Scientist: The starting design is a nanobody against the hemin import ATP-binding protein HmuV from an unclassified Marinobacterium, possibly just one domain of it.

Target: MPVHPFKRHKVSVILQAYDVDLFGHFSELSQSLSKFNLDPDMNVSSLLLQAGHSSGADEVLFESRSERVKTQLLLESILQRPFKTLSRGERQRVQLACDLVSRPNEPSLILIEEPCTAMDAEFKRRTVELLRSFKEEGYAVVVTLQEASLASRMGDYFYLLGTQDSVVEGDHSVLTVAHLRQLFEVEVESAEPTEEGYPQFTVSGSSF

Nanobody: EVQLVESGGGLVQAGGSLRLSCVASGITYGLIFMAWYRQPPGNERDWVATIAAGYAFYADSVKGRFTVSRDNAKNTLYLQMNSLEPEDTATYYCWDSIKQIWGQGTLVTVSS

Computed backbone of the complex, before any changes:
Amino acid sequence: MPVHPFKRHKVSVILQAYDVDLFGHFSELSQSLSKFNLDPDMNVSSLLLQAGHSSGADEVLFESRSERVKTQLLLESILQRPFKTLSRGERQRVQLACDLVSRPNEPSLILIEEPCTAMDAEFKRRTVELLRSFKEEGYAVVVTLQEASLASRMGDYFYLLGTQDSVVEGDHSVLTVAHLRQLFEVEVESAEPTEEGYPQFTVSGSSF
Amino acid sequence: EVQLVESGGGLVQAGGSLRLSCVASGITYGLIFMAWYRQPPGNERDWVATIAAGYAFYADSVKGRFTVSRDNAKNTLYLQMNSLEPEDTATYYCWDSIKQIWGQGTLVTVSS
């Protein structure tokens, strides 16, 4: 278990106004940075196997983790396809799967950049469920996102990185129309909360 | 203007302690992704510790002896260094990932 005295068993979301490479400059975090390098000529099943080997997991634990990501991200029909032949959404799902399969078996920190940008609503929901399942196993998860409604459904703690070098941090209470309008300079409106009561947002009628 | 200013370096005997400070001026985003590096005399800069989204990470050589922390009210990143060894002698720098800027450094000398 990593020695990290706070924020264990949490999903922390960094909600940012535009795509900024926050983690790529910390080479010392490569074990915790979840971006697995994917060979575009390899098929999906071989990529998952390669990622599992990098984790150091024994065969039983690797198979269990591999099955979870295949099932949750609906990879079964594309396992034999080379990565380069996949759609953008399929590539993003495979990237996320490999990033997660490559994590050490012992709970640690998972850092994931922009896991959902090419996903439809169904796969965003599946990704929320998948990342929260890792949190329930004891991992600390840090994710960057650009959609506030998705952030609200995924996270327990938030860093709002606006366009003006300003940050608001806290629990769900920081996800307000006022903060989002100020930080992202868009006309944000409230939408119906989730069943759990988490806030949701729109811009021009579209989810934000 | 954004800048990082380190302080707290000095001469200390082996086994001693120092606390380094890195004051971030012109930064309002809460010291989310910052690190400490050190450069021993005549050597390359080595990573020491990182704070990222509330989590702390350490080089193996300093685990258990060094602690990184932040105080957002003071816009300051800290490095508490305990059980110092002569091999810890270096100029210590803080670095901010978001702005990709370095401080000027503060010298730590550990005598045997």
């Amino acid at each position: 278990m990593p020695v990290h005295p706070f924020k264990r068993h949490k999903v922390s979301v960094i909600l940012q106004a535009y795509d900024v490479d926050l983690f790529g400059h910390f080479s010392e975090l490569s074990q915790s940075l979840s971006k697995f390098n994917l060979d575009p000529d390899m098929n999906v099943s071989s990529l998952l196997l390669q990622a599992g080997h990098s984790s150091g997991a024994d065969e039983v634990l690797f198979e269990s983790r591999s099955e979870r990501v295949k099932t949750q991200l609906l990879l079964e029909s594309i396992l034999q396809r080379p990565f380069k032949t996949l759609s953008r959404g399929e590539r993003q799902r495979v990237q996320l799967a490999c990033d997660l399969v490559s994590r050490p078996n012992e709970p640690s920190l998972i850092l994931i950049e922009e896991p959902c940008t090419a996903m439809d609503a169904e796969f965003k929901r599946r990704t929320v469920e998948l990342l929260r399942s890792f949190k329930e196993e004891g991992y600390a998860v840090v994710v960057t996102l650009q959609e506030a409604s998705l952030a609200s459904r995924m996270g327990d703690y938030f860093y709002l990185l606006g366009t003006q070098d300003s940050v608001v941090e806290g629990d769900h209470s920081v996800l307000t129309v006022a903060h989002l309008r100020q930080l992202f300079e868009v006309e944000v409106e409230s939408a119906e909360p989730t069943e759990e009561g988490y806030p949701q947002f729109t811009v021009s009628g579209s989810s934000f | 203007e954004v800048q990082l200013v380190e302080s707290g370096g000095g001469l200390v005997q082996a086994g001693g302690s120092l606390r380094l400070s890195c004051v971030a001026s012109g930064i309002t985003y809460g010291l989310i992704f910052m690190a400490w590096y050190r450069q021993p005399p005549g050597n390359e800069r080595d990573w020491v510790a990182t704070i990222a989204a509330g989590y702390a990470f350490y080089a193996d050589s300093v685990k258990g002896r060094f602690t990184v922390s932040r105080d957002n009210a003071k816009n300051t990143l800290y490095l508490q260094m305990n059980s110092l060894e002569p091999e810890d002698t270096a100029t210590y720098y803080c670095w901010d990932s978001i702005k990709q800027i370095w401080g000027q450094g503060t010298l730590v000398t550990v005598s045997s």

Numbering runs sequentially along each chain, without an antibody scheme. How does the nanobody sit?

Colleague: All structures and binding effects here are computed, and none has been measured. In CDR1, F33 lies against target I14, L22, F23 and F26, and I32 against target Y159 and V167. In CDR2, A53 hydrogen-bonds through its backbone to target Y159, while Y55 and F57 share target L109. CDR3 reaches target H25, F26 and D165, and framework R70 forms a salt bridge with target E169.

Scientist: That is our first reference. What do Y55T and S97A do to it?

Colleague: Computed binding goes down sharply. In the reference, Y55 covers target H4, L109, A140 and V142, and S97 in CDR3 hydrogen-bonds to the backbone of target L22. Threonine covers much less surface, and alanine has no hydroxyl. The mutant has no reliable pose, so either loss could be responsible.

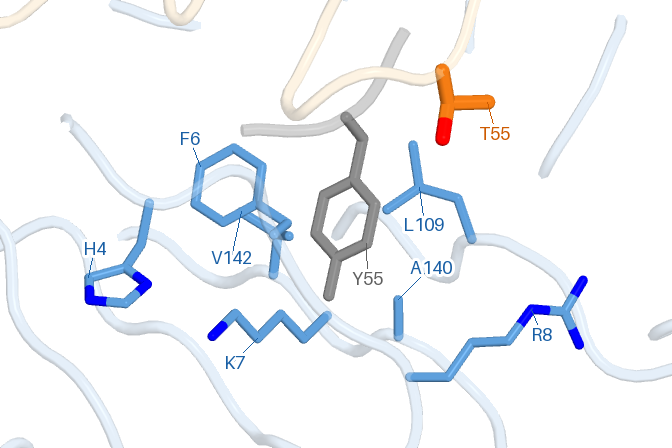
Y55T beside target L109, A140 and V142, with the old side chain gray, the new one orange and target residues blue. Here and below, any dashes link polar atoms that lie close in one sampled model; only those that persist from model to model count as bonds in the text.

Scientist: And Y55N with K99L?

Colleague: Predicted affinity falls, and the mutant's placement is uncertain. Asparagine puts a small polar group where the ring met mostly hydrophobic residues. Leucine cannot make the salt bridge that K99, in CDR3, forms with target D165. Both are plausible costs.

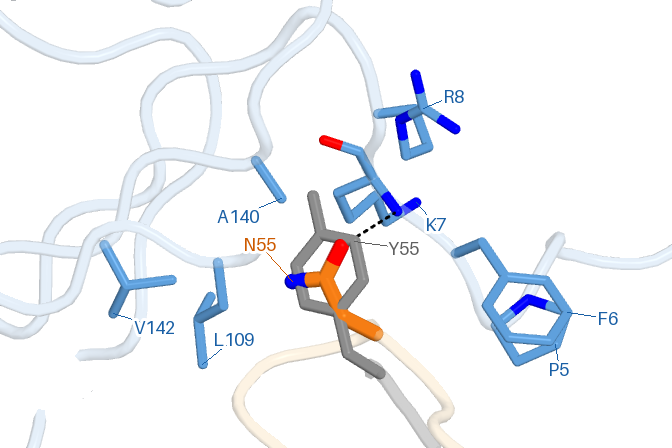
Y55N with target F6, L109, A140 and V142.

Scientist: What about T28S and G54K?

Colleague: This mutant is far less likely to bind, by the model, which finds no convincing pose. T28 in CDR1 hydrogen-bonds to the backbone of target D165, and serine keeps the hydroxyl for that. G54 in CDR2 only grazes target Y159. A long lysine may crowd the loop, though the contacts don't establish this.

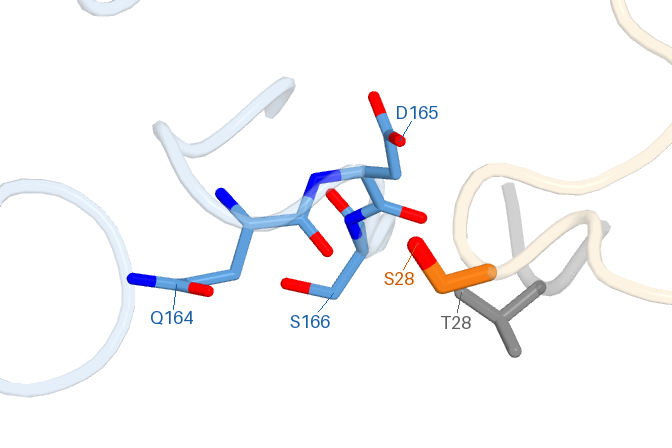
T28S laid onto the reference pose, near target Q164, D165 and S166.

Scientist: How does F57P with Q100N fare?

Colleague: The pair is predicted to diminish binding. F57 spans target L29 and L109, whereas proline reaches only L29. In CDR3, the shorter N100 still touches target H25 but loses glutamine's hydrogen bond to it. The nanobody shifts, and new contacts, including a backbone hydrogen bond from T28 to target V167, apparently don't make up the difference.

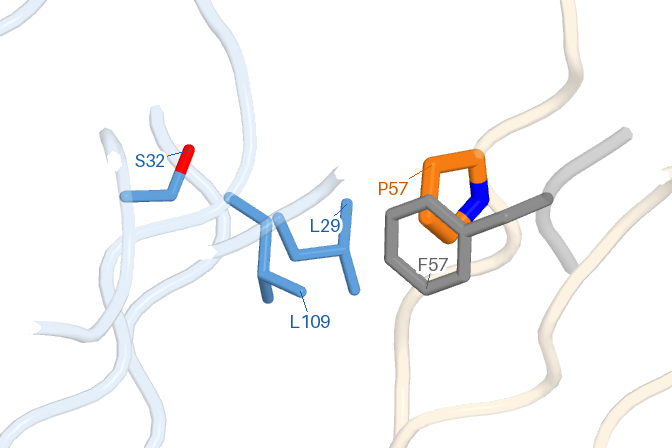
F57P with target L29, S32 and L109.

Scientist: Suppose we take I32L and S97F.

Colleague: Computed binding goes down. L32 keeps target Y159 but loses V167. F97 leans on target H25, giving up serine's hydrogen bond to target L22 and its contact with target F26. Nanobody W47, A53 and W95 each lose a contact too, so the bulky ring may disturb the wider fit. The starting design remains the reference.

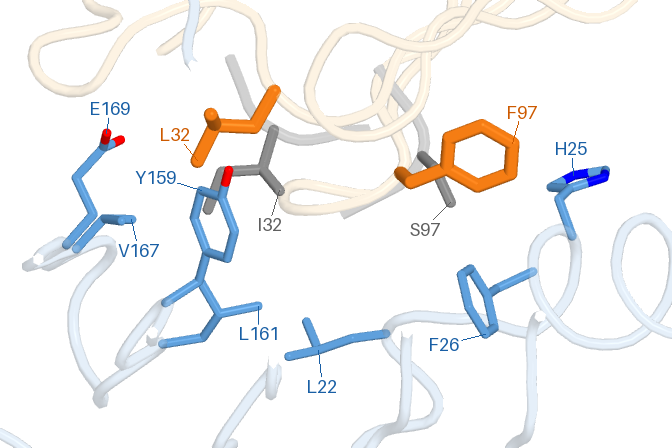
I32L and S97F among target L22, H25, F26, Y159 and V167.

Scientist: What happens with G30S and A52L?

Colleague: Predicted affinity rises, and this mutant becomes the reference. Neither original residue has a lasting contact with the target. Now S30 in CDR1 hydrogen-bonds to target E169, and L52 in CDR2 reaches target F26 and L111. A hydroxyl suits a carboxylate, and leucine suits a hydrophobic patch, so both may contribute. The pose shifts, bringing nanobody I98 onto target L161 but drawing I32 off target V167.

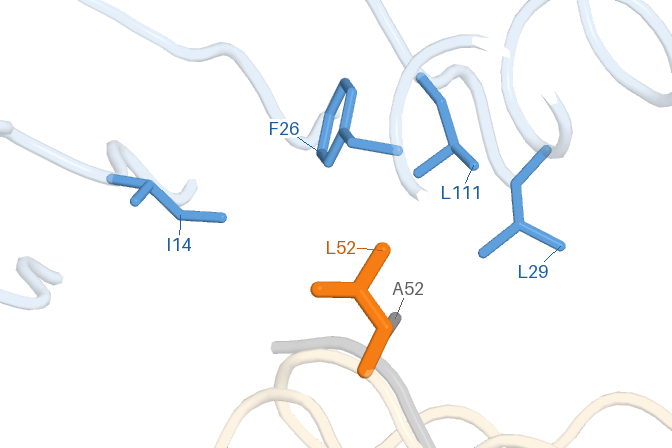
A52L with target I14, F26, L29 and L111.

Scientist: On that reference, what do T28S and S97N do?

Colleague: Computed binding stays about level, so neither is kept. In this pose T28 only brushes target D165 and S166, and serine is similarly peripheral. Position 97 trades a faint contact with target H25 for one with target L22. Tolerance of T28S here hints that G54K was the larger problem earlier, although the pose has changed since.

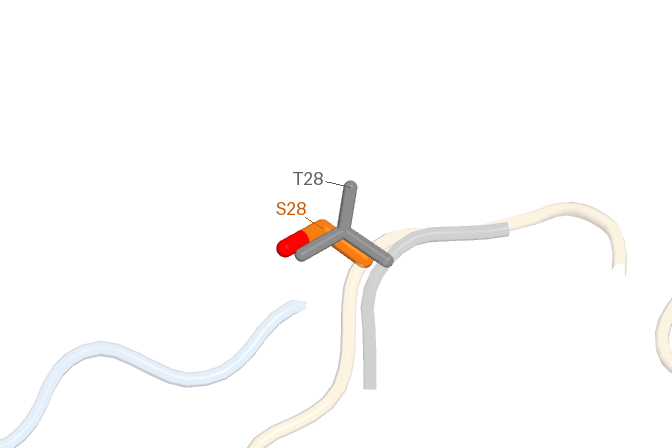
T28S, with no target residue close enough to be drawn.

Scientist: And A56F with S97K?

Colleague: They are predicted to boost binding, and both go into the reference. Their own contacts explain little. F56 in CDR2 loses alanine's contact with target V3 and just skims target P5, while K97 lightly meets target H25 and F26. The benefit may come from a shift in pose, which restores I32 against target V167 and brings T50 to target F26 and L52 to target F23.

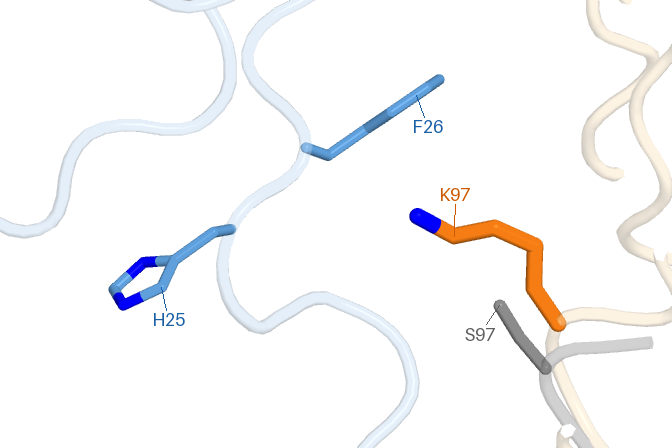
S97K near target H25 and F26.

Scientist: What comes of L52A and A53P?

Colleague: Predicted affinity falls steeply, with no dependable pose. Returning to alanine removes the side chain that reaches target F23, F26 and L111. A53 sits against target V142 and Y159, with a backbone hydrogen bond to the latter, and proline restricts the backbone and lacks its amide hydrogen. The starting design docks with alanine at 52, so I suspect proline adds harm of its own.

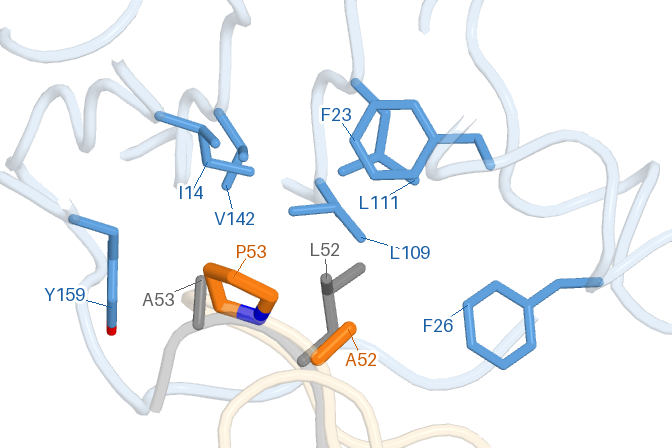
A53P and L52A among target F23, F26, L111, V142 and Y159.

Scientist: How about S30Y and L52Q?

Colleague: Computed binding drops a long way, and the model cannot place the mutant with confidence. S30 fits against target V167 and E169, hydrogen-bonding to the glutamate. Tyrosine also has a hydroxyl, but at the end of a large ring that may not fit. Glutamine would bring a polar amide into the hydrophobic patch that L52 occupies.

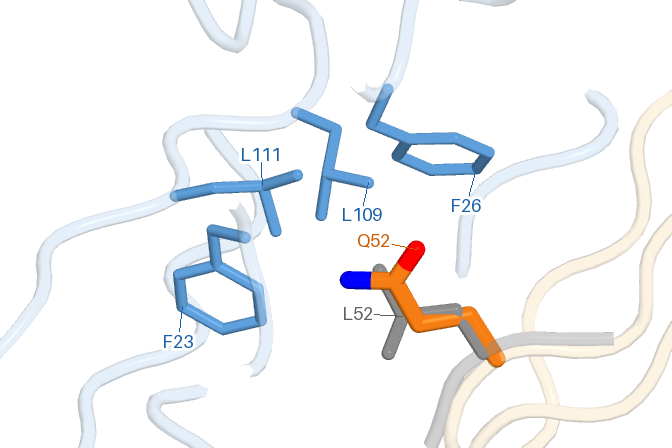
L52Q laid onto the reference pose, with target F23, F26, L109 and L111.

Scientist: What do Y55S and F57D give?

Colleague: A mutant much less likely to bind, by the model, and without a settled pose. In this reference Y55 contacts target F6, K7, L109, A140 and V142 and hydrogen-bonds to the K7 backbone. F57 meets target F6, F26, L29 and L109. Removing both rings probably strips much of the hydrophobic contact, and aspartate would put a charge beside leucines.

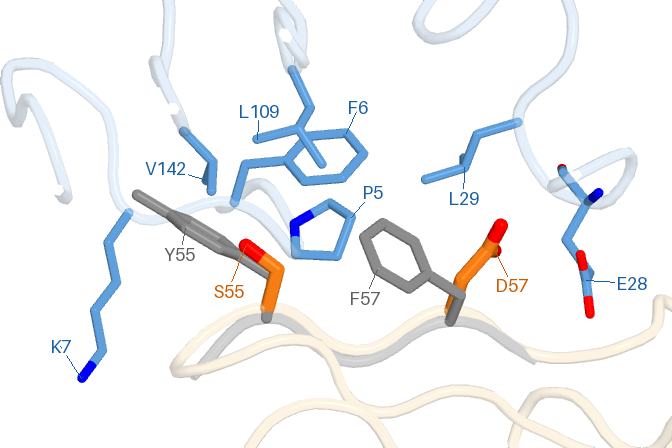
Y55S and F57D laid onto the reference pose, near target F6, L29, L109 and V142.

Scientist: What about I32L together with K99R?

Colleague: Computed binding goes up, making this the new reference. L32 keeps target Y159 and V167 and adds I14. R99 stays against target D165, exchanging lysine's salt bridge for a hydrogen bond to the backbone. As the pose shifts, nanobody T50 leaves target F26 and hydrogen-bonds to target E28. I32L fared worse alongside S97F, so its value may depend on its surroundings, and neither mutation can take sole credit.

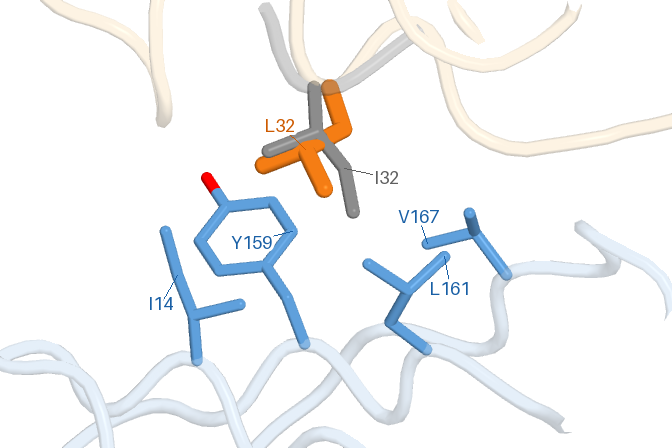
I32L with target I14, Y159, L161 and V167.

Scientist: And S30Y paired with F57T?

Colleague: That is predicted to diminish binding greatly, leaving no trustworthy pose. Threonine is probably too short to span target L29 and L109 as F57 does. Tyrosine again replaces the serine bonded to target E169. Both S30Y mutants do badly, which suggests limited room, but each carries another suspect mutation.

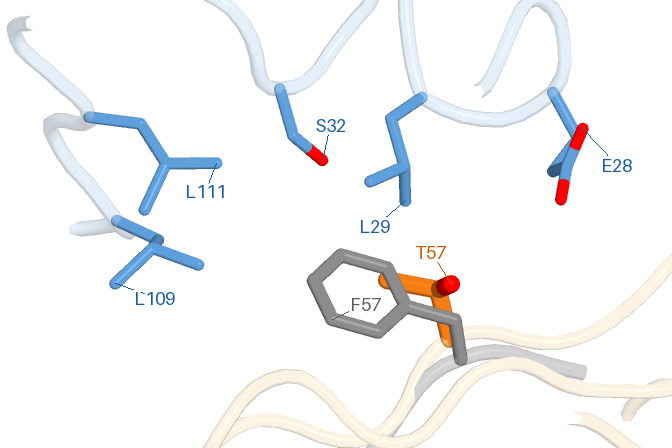
F57T with target E28, L29, S32, L109 and L111.

Scientist: How do L31N and G54F turn out?

Colleague: Predicted affinity falls heavily, and the pose is unresolved. L31 in CDR1 has no persistent target contact, and G54 only a slight one with target Y159, so lost contacts don't explain it. Leucine may support its own loop, and glycine may allow a tight turn or close approach that phenylalanine cannot.

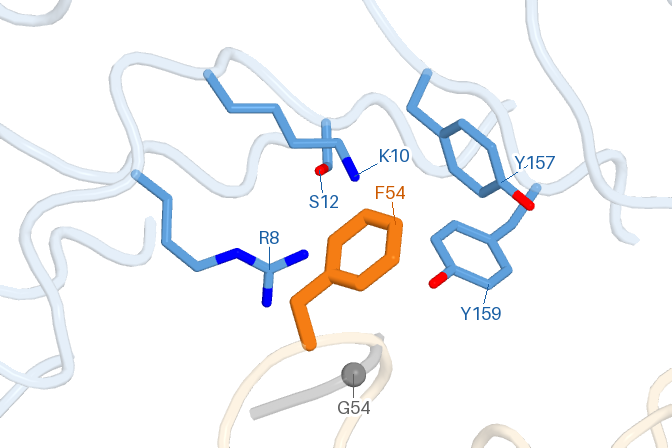
G54F laid onto the reference pose, near target R8, K10, Y157 and Y159.

Scientist: And L31D with G54D?

Colleague: Here too computed binding goes far down, with no clear pose. The same two residues with little direct contact now become acidic. Positive, aromatic and negative replacements for G54 all accompany large losses, which points to space or backbone shape more than charge. None is tested alone, though, and losing L31 could matter too.

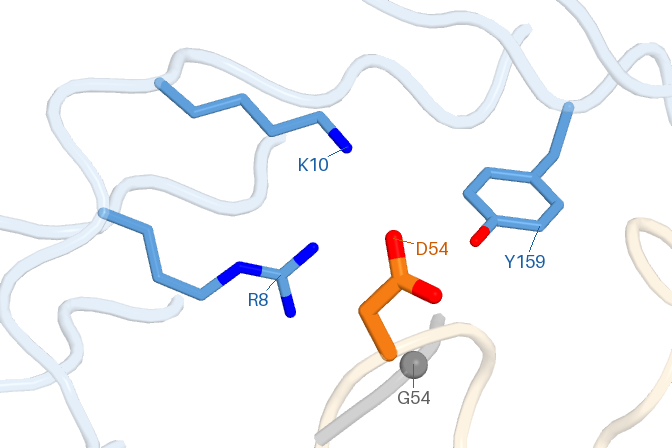
G54D laid onto the reference pose, near target R8, K10 and Y159.

Scientist: What is the effect of L32N and F57I?

Colleague: The mutant is less likely to bind, by the model. N32 keeps target Y159 and gains a hydrogen bond to target E169, but loses target I14 and V167. I57 still touches target L29 and L109. The pose shifts, and nanobody R70 loses its salt bridge with target E169. The new hydrogen bond seems poor compensation, so the reference stands.

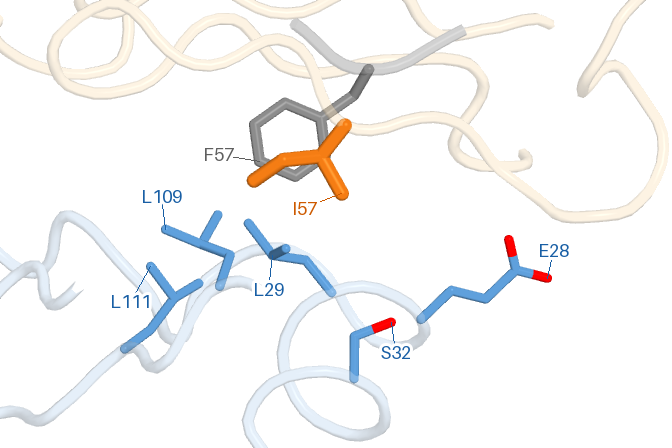
F57I with target E28, L29, S32, L109 and L111.

Scientist: Which design comes out best overall?

Colleague: The one carrying G30S, I32L, A52L, A56F, S97K and K99R. Its predicted affinity is far above the starting design's, and its modelled interface is confident.

Final nanobody: EVQLVESGGGLVQAGGSLRLSCVASGITYSLLFMAWYRQPPGNERDWVATILAGYFFYADSVKGRFTVSRDNAKNTLYLQMNSLEPEDTATYYCWDKIRQIWGQGTLVTVSS

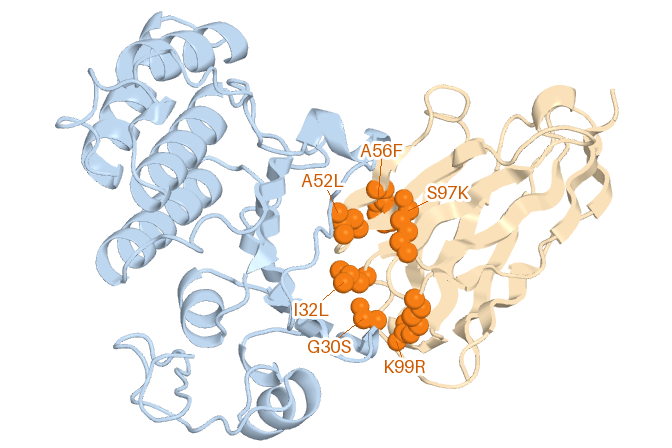
The final complex, with the target pale blue, the nanobody pale orange and side chains that differ from the start as orange spheres.

Scientist: So what does this target want from a binder?

Colleague: The predictions favor broad hydrophobic coverage. That means L52 against target F23, L29 and L111, and aromatic rings at 55 and 57 around target L109. Nanobody F33 covers target L22 and F26, and L32 covers target I14, Y159 and V167, with a small A53 keeping its backbone bond to target Y159.

They also favor polar partners for the acidic residues. S30, R70 and N72 engage target E169, T50 and K97 engage target E28, and R99 bonds to the backbone of target D165. In this final pose, K97 makes a salt bridge.

They disfavor shrinking the rings at 55 or 57, polar residues at 32 or 52, tyrosine at 30, proline at 53, and replacing L31 or G54. Because every mutant pairs two mutations, these single-position preferences remain inferences.